# Variants of a minibinder against a Phascolarctobacterium protein

The target was a nucleotidyltransferase domain-containing protein from Phascolarctobacterium.

Target sequence: MKLGLSEKHFQLIVETLKQANIDRAVVFGSRTKGNWRENSDIDIAVFGASVNIGALGLQLDELPMPYKFDIVDYNNINSYALRDHIDRVGIEIYTK

Starting binder sequence: MPTLASWIESAREHLILQRDLVIGLAAAGAGITPDQLARVLAFLARNFARAVERHIELDRAAQ

Modelled complex:
Amino acid sequence: MKLGLSEKHFQLIVETLKQANIDRAVVFGSRTKGNWRENSDIDIAVFGASVNIGALGLQLDELPMPYKFDIVDYNNINSYALRDHIDRVGIEIYTK
Amino acid sequence: MPTLASWIESAREHLILQRDLVIGLAAAGAGITPDQLARVLAFLARNFARAVERHIELDRAAQ
């Protein structure tokens, strides 16, 4: 189970990212630190030219799974510390 | 590392842009229901609050 997610849940997330025309997505935060809980939030950094965070968030939150999603638009990060964290620990889950 | 105030201003500008994108689509008749609009706006608010928490956590770790 990748990132503590069932294969079914993982595939639903990836399909949603694909349908939202996201160029690339990486998971970061607690799910990459090895101490996550079953229902821990899923922190996703998304890459794209004009990402509609609200539309993507609604689509992810409507998926039949118990997780809350937190989405970061990588190209709008205004914190070196956050960008560095994502670059170091991010696990790519989708790329076009 | 940007100051907290500088970071908040940049993040607020991005949040406003994302909010206006959704409202603009609803006004243009993109098929979004009032319930879906409310949920999108609620998501953006929660997402922003988490971003603020994350920035504070990372700033402390850099101390």
């Amino acid at each position: 189970m990748k990132l503590g997610l069932s294969e079914k849940h993982f595939q639903l997330i990836v399909e949603t990212l694909k349908q939202a025309n996201i160029d690339r997505a990486v998971v970061f935060g607690s799910r990459t630190k090895g101490n996550w809980r079953e229902n821990s939030d899923i922190d996703i950094a998304v890459f794209g030219a004009s990402v509609n965070i609200g539309a993507l968030g609604l689509q992810l939150d409507e998926l039949p799974m118990p997780y809350k999603f937190d989405i970061v638009d990588y190209n709008n990060i205004n914190s070196y510390a956050l960008r560095d964290h994502i670059d170091r620990v991010g696990i790519e889950i989708y790329t076009k | 590392m940007p100051t907290l105030a500088s970071w908040i201003e940049s993040a607020r500008e991005h949040l406003i842009l994302q909010r206006d994108l959704v409202i603009g689509l609803a006004a243009a008749g993109a098929g979004i229901t009032p319930d879906q609009l409310a949920r999108v706006l609620a998501f953006l608010a929660r997402n922003f609050a988490r971003a603020v928490e994350r920035h504070i956590e990372l700033d402390r770790a850099a101390q």

All structures and binding outcomes here were predicted by a model, and none was measured experimentally.

## H14S

In the binder's first helix, H14 lay against target D73 and N76 and hydrogen-bonded to the latter. With serine there, the model rated binding less likely than for the starting design, which remained the baseline. The variant could not be placed reliably on the target; serine was probably too short to reach histidine's partners.

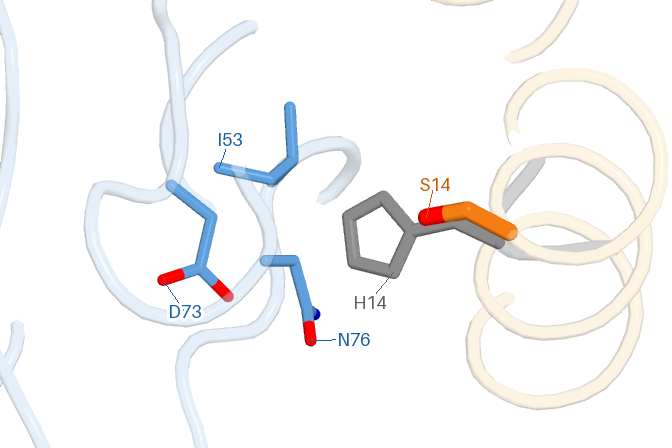
Binder mutation H14S near target D73 and N76, with the old side chain gray, the new one orange and target residues blue. Each close-up shows one of several predicted models, with close polar atoms joined by dashes; some don't hold up in repeat predictions, and the text doesn't count them.

## S6E and H14E

Two first-helix residues became glutamate: S6, which grazed target N78, and H14, which met target D73 and N76. This variant was less likely to bind, by the model. Its position was uncertain and neither mutation was isolated, but a carboxylate beside target D73 may have been repelled.

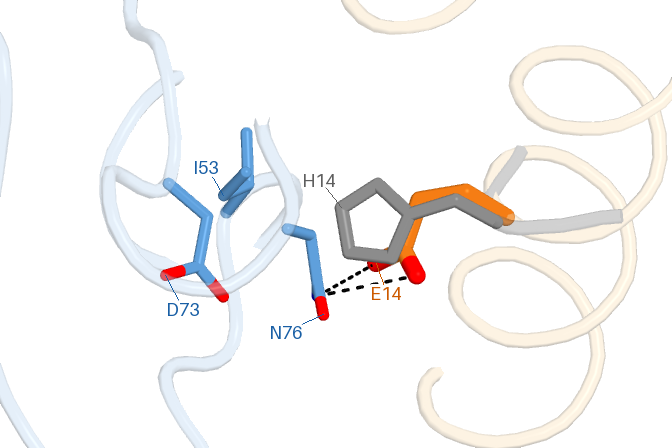
Binder mutation H14E with target I53, D73 and N76.

## R54G

R54, in the binder's second helix, rested on target F28 and L82 and formed a salt bridge with target D43. Glycine made predicted binding far less likely. No dependable complex emerged. Removing the side chain presumably sacrificed both packing and charge pairing, and glycine may also have loosened the helix.

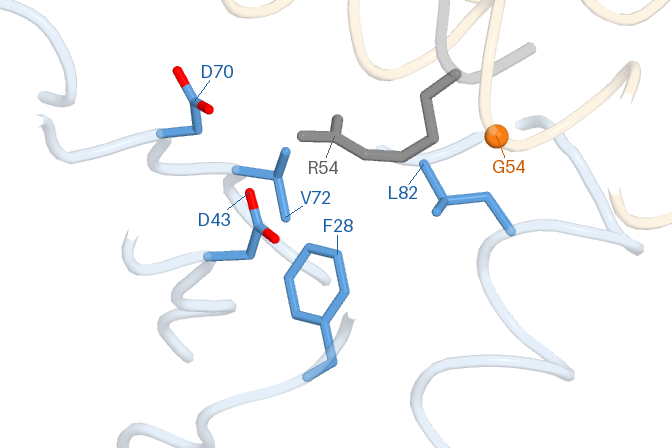
Binder mutation R54G with target F28, D43 and L82.

## F43I and R54M

Second-helix F43, which lay against target G57, D61 and I71, became isoleucine, while R54, the partner of target D43, became methionine. The model judged the pair far less likely to bind. It gave no trustworthy arrangement, so the loss of the aromatic ring, the positive charge or both could have been responsible.

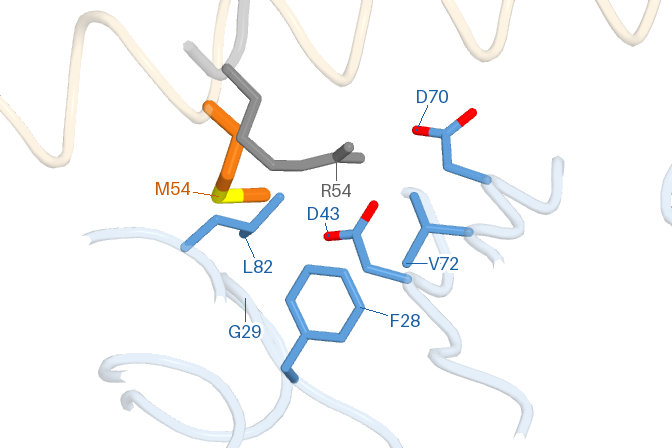
Binder mutation R54M with target F28, D43 and L82.

## W7Q

Glutamine replaced first-helix W7, which leaned on target N78. Binding became more likely, by the model, and this variant became the baseline. Q7 contacted target S79, while binder F43 gained contact with target I53 and lost it with D61. A smaller, polar side chain may have suited this polar target loop better than a bulky indole.

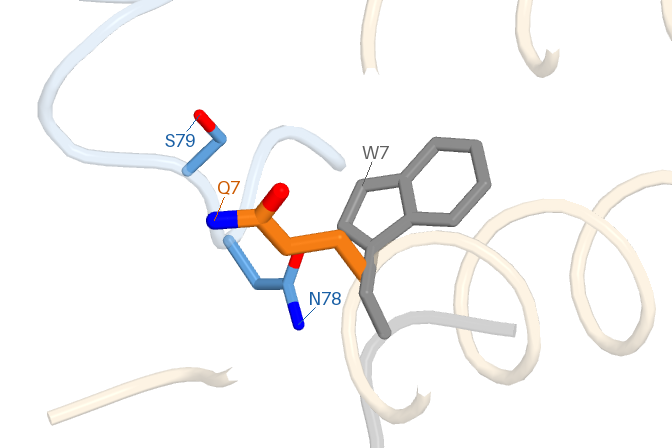
Binder mutation W7Q with target N78 and S79.

## M1V and N47W

The binder's terminal M1, then without a persistent target contact, became valine. Second-helix N47, which touched target I71 and hydrogen-bonded to its backbone, became tryptophan. The predicted likelihood of binding fell sharply, and no reliable pose remained. N47W was the more plausible cause, since it put a large ring where a compact amide had met a target strand, but it was not tested alone.

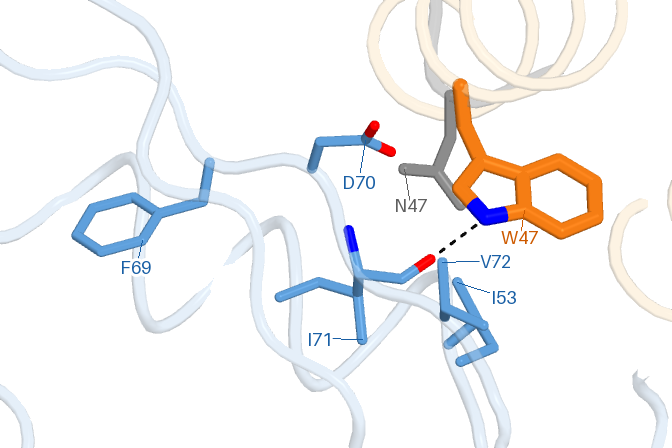
Binder mutation N47W with target I53, F69 and I71.

## Q7S and L25Y

In the first helix, Q7, which contacted target S79, became serine, and L25, which skimmed target N52, became tyrosine. The model found this variant about as likely to bind as the baseline, and it was not kept. S7 and Y25 only brushed those same partners, while binder L58 gained contact with target H85. Both mutated sites seemed tolerant, although opposing effects could have cancelled.

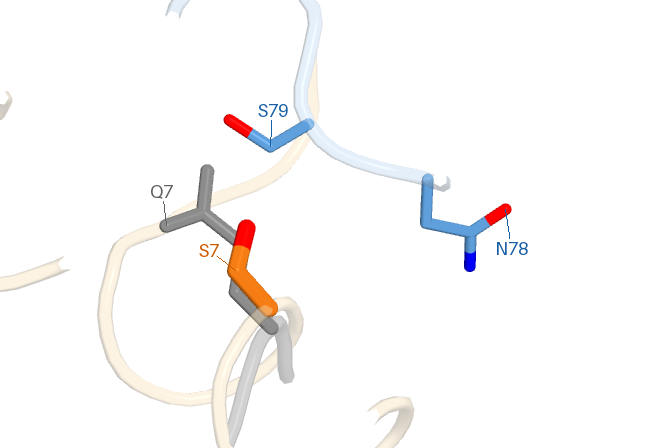
Binder mutation Q7S with target N78 and S79.

## V40M

Second-helix V40 sat against G54 and L58 in a target helix. Methionine made the design far more likely to bind, by the model, and joined W7Q in the baseline. M40 kept both contacts and added target A55, while binder F43 picked up target D61 and F69. The longer, flexible side chain probably filled the space over the target's small glycine and alanine more completely.

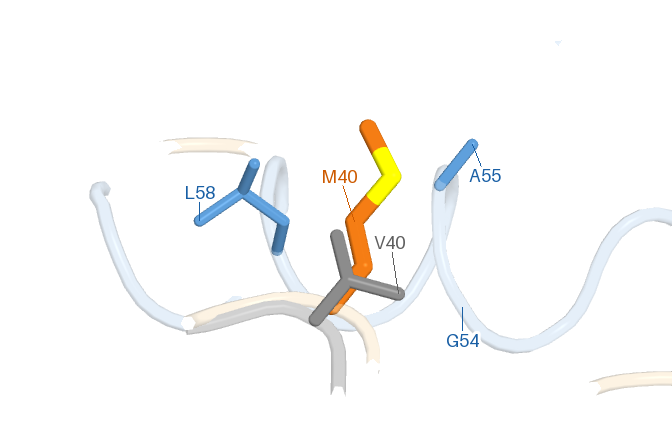
Binder mutation V40M with target G54, A55 and L58.

## S6T

Binder S6, in marginal contact with target N78, became threonine. The predicted likelihood of binding hardly moved, and serine stayed. T6 also only grazed N78, suggesting that the extra methyl group found little to engage.

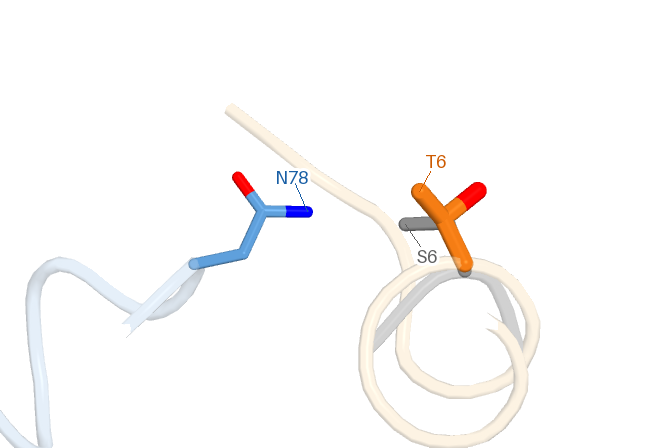
Binder mutation S6T with target N78.

## F43Y

Tyrosine replaced binder F43, which now contacted target I53, G57, D61, F69 and I71. By the model, binding was about equally likely, and the baseline stood. Y43 stayed against target G57 and D61 and hydrogen-bonded to the backbone of F69 and I71. Some ring packing disappeared, as did packing of binder Q36 on target L58 and binder N47 on target I71, perhaps offsetting the new bonds.

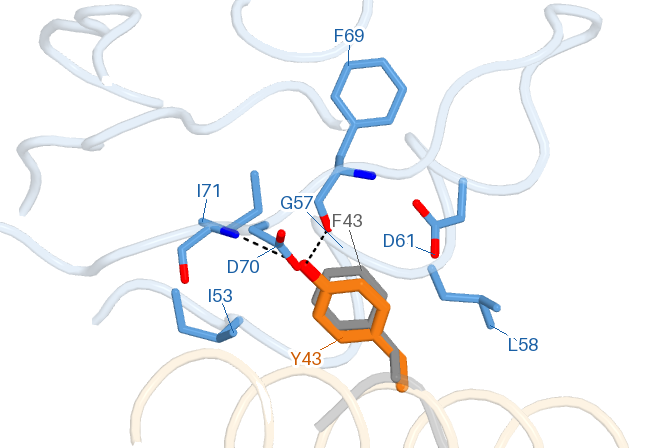
Binder mutation F43Y with target G57, D61, F69 and I71.

## Q18M

First-helix Q18 hydrogen-bonded to the backbone of target V51 and I53 and rested against I53. Changing it to methionine left the design far less likely to bind in the prediction. The variant had no well-defined placement. Methionine is similar in size but lacks the amide, which pointed to the backbone hydrogen bonds as the important loss.

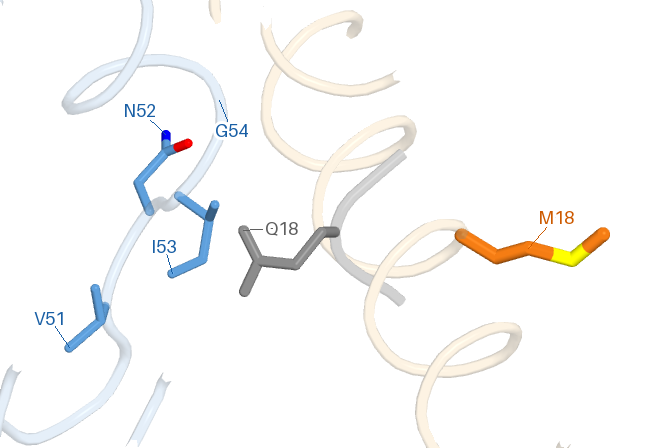
Binder mutation Q18M, overlaid on the baseline's pose, with target V51 and I53.

## S6E and L17R

Binder S6, at the fringe of target N78, became glutamate, and first-helix L17, which had no consistent target contact, became arginine. Together they made binding more likely, by the model, and both entered the baseline. R17 hydrogen-bonded to target N76, binder H14 gained a hydrogen bond to target D73, and E6 still only brushed N78. These contacts suggested a role for arginine's reach, but no variant separated the two mutations.

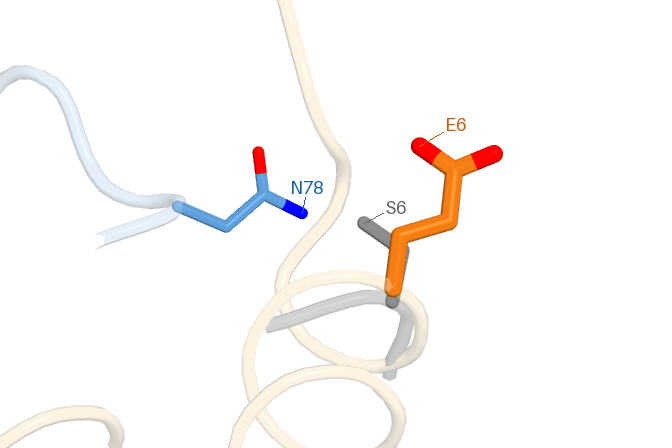
Binder mutation S6E with target N78.

## L21E

First-helix L21, which lay against target N52, became glutamate. The model ranked the variant less likely to bind than the baseline. E21 kept the contact and added a hydrogen bond to N52, but the bonds from binder H14 to target D73 and from binder Q18 to the target V51 backbone were lost. The local gain apparently did not repay that disturbance.

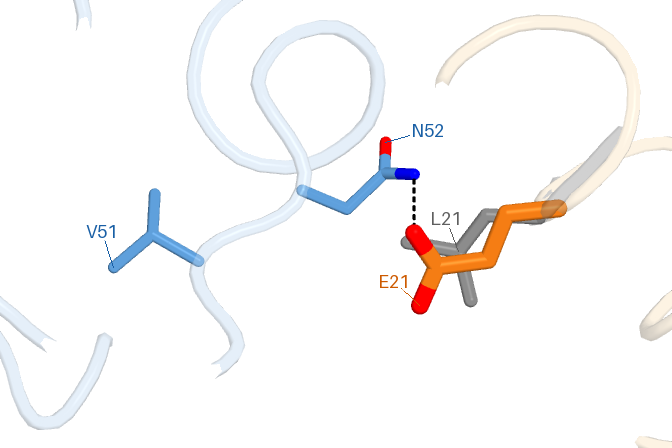
Binder mutation L21E with target V51 and N52.

## F43L

Binder F43, which spanned the target helix at I53, G57 and D61 and the strand at F69 and I71, became leucine. Modelled binding was less likely. L43 reached only target G57 and L58, and binder N47 stopped packing against target I71. Binder R46 exchanged its salt bridge with target D61 for one with D41, binder R39 paired with D61, and binder H14 bonded to target N76. Given that tyrosine was tolerated, an aromatic ring seemed best suited to bridging helix and strand.

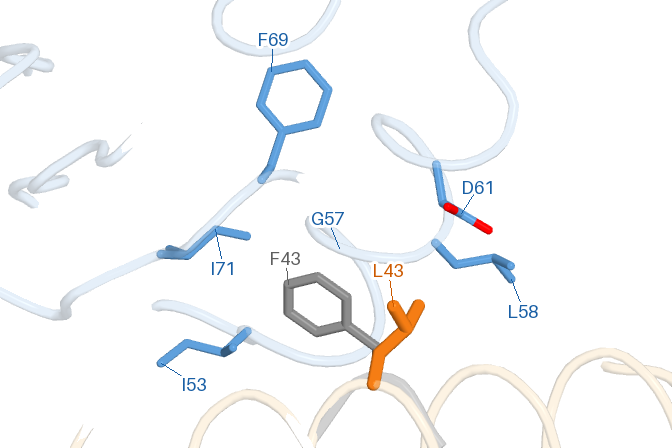
Binder mutation F43L with target G57, L58, F69 and I71.

## L44V

Second-helix L44 nestled against target I53 and G54. Shortening it to valine lowered the predicted likelihood of binding. V44 scarcely reached G54, and binder R46 lost its hydrogen bond to the target F69 backbone. Among other shifts, binder N47 moved its packing from target I71 to I53. Valine was probably too short to cover this nonpolar patch.

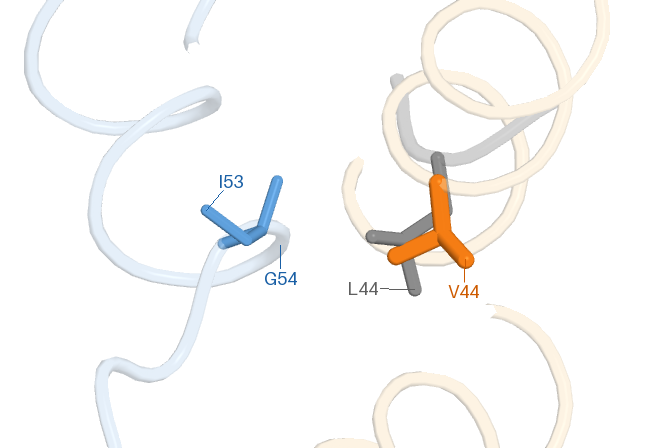
Binder mutation L44V with target I53 and G54.

## M1H

Binder M1, which in this baseline touched target Y80, became histidine. The model considered binding about as likely as before, and methionine was retained. H1 also lay against Y80, so either side chain appeared adequate.

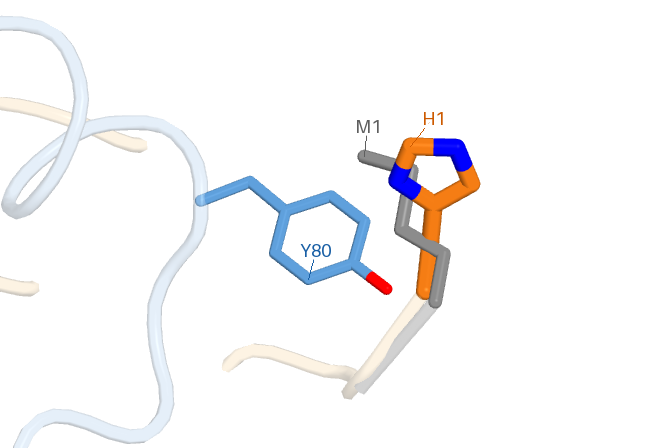
Binder mutation M1H with target Y80.

## S6E, W7Q, L17R and V40M combined

The best design carried these four mutations. By the model, it was far more likely to bind than the starting design, and its interface was predicted with confidence.

Final binder sequence: MPTLAEQIESAREHLIRQRDLVIGLAAAGAGITPDQLARMLAFLARNFARAVERHIELDRAAQ

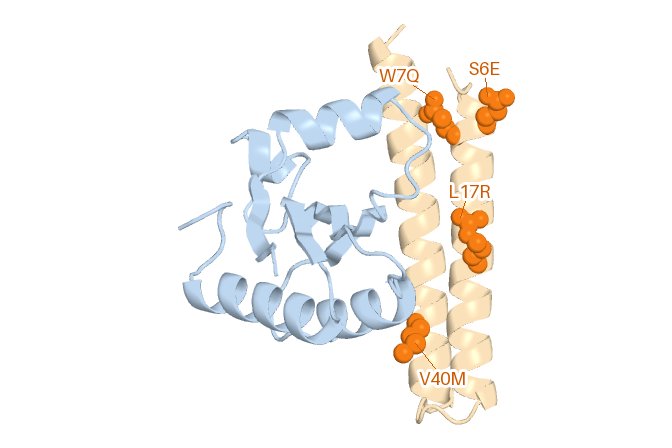
The final complex, with the target pale blue, the binder pale orange and side chains that differ from the start as orange spheres.

On the binder's second helix, the predictions favored a nonpolar core against the target helix bearing I53 and G54: methionine at 40, an aromatic ring at 43 and leucine at 44. Smaller aliphatic residues fared worse at each. Polar anchors flanked this core, with binder Q18 and N47 bonding to target backbone, H14 and R17 meeting target D73 and N76, and R54 pairing with target D43. Binder R39, R46 and R50 also paired with acidic target residues, although they were never varied.

The predictions preferred a modest polar residue to tryptophan at binder position 7 and allowed some latitude at 1 and 6. They disfavored removing the amide at 18, shortening H14 or R54, and placing glutamate at 21. Glutamate at 14 and tryptophan at 47 also looked worth avoiding, though each appeared only alongside another mutation.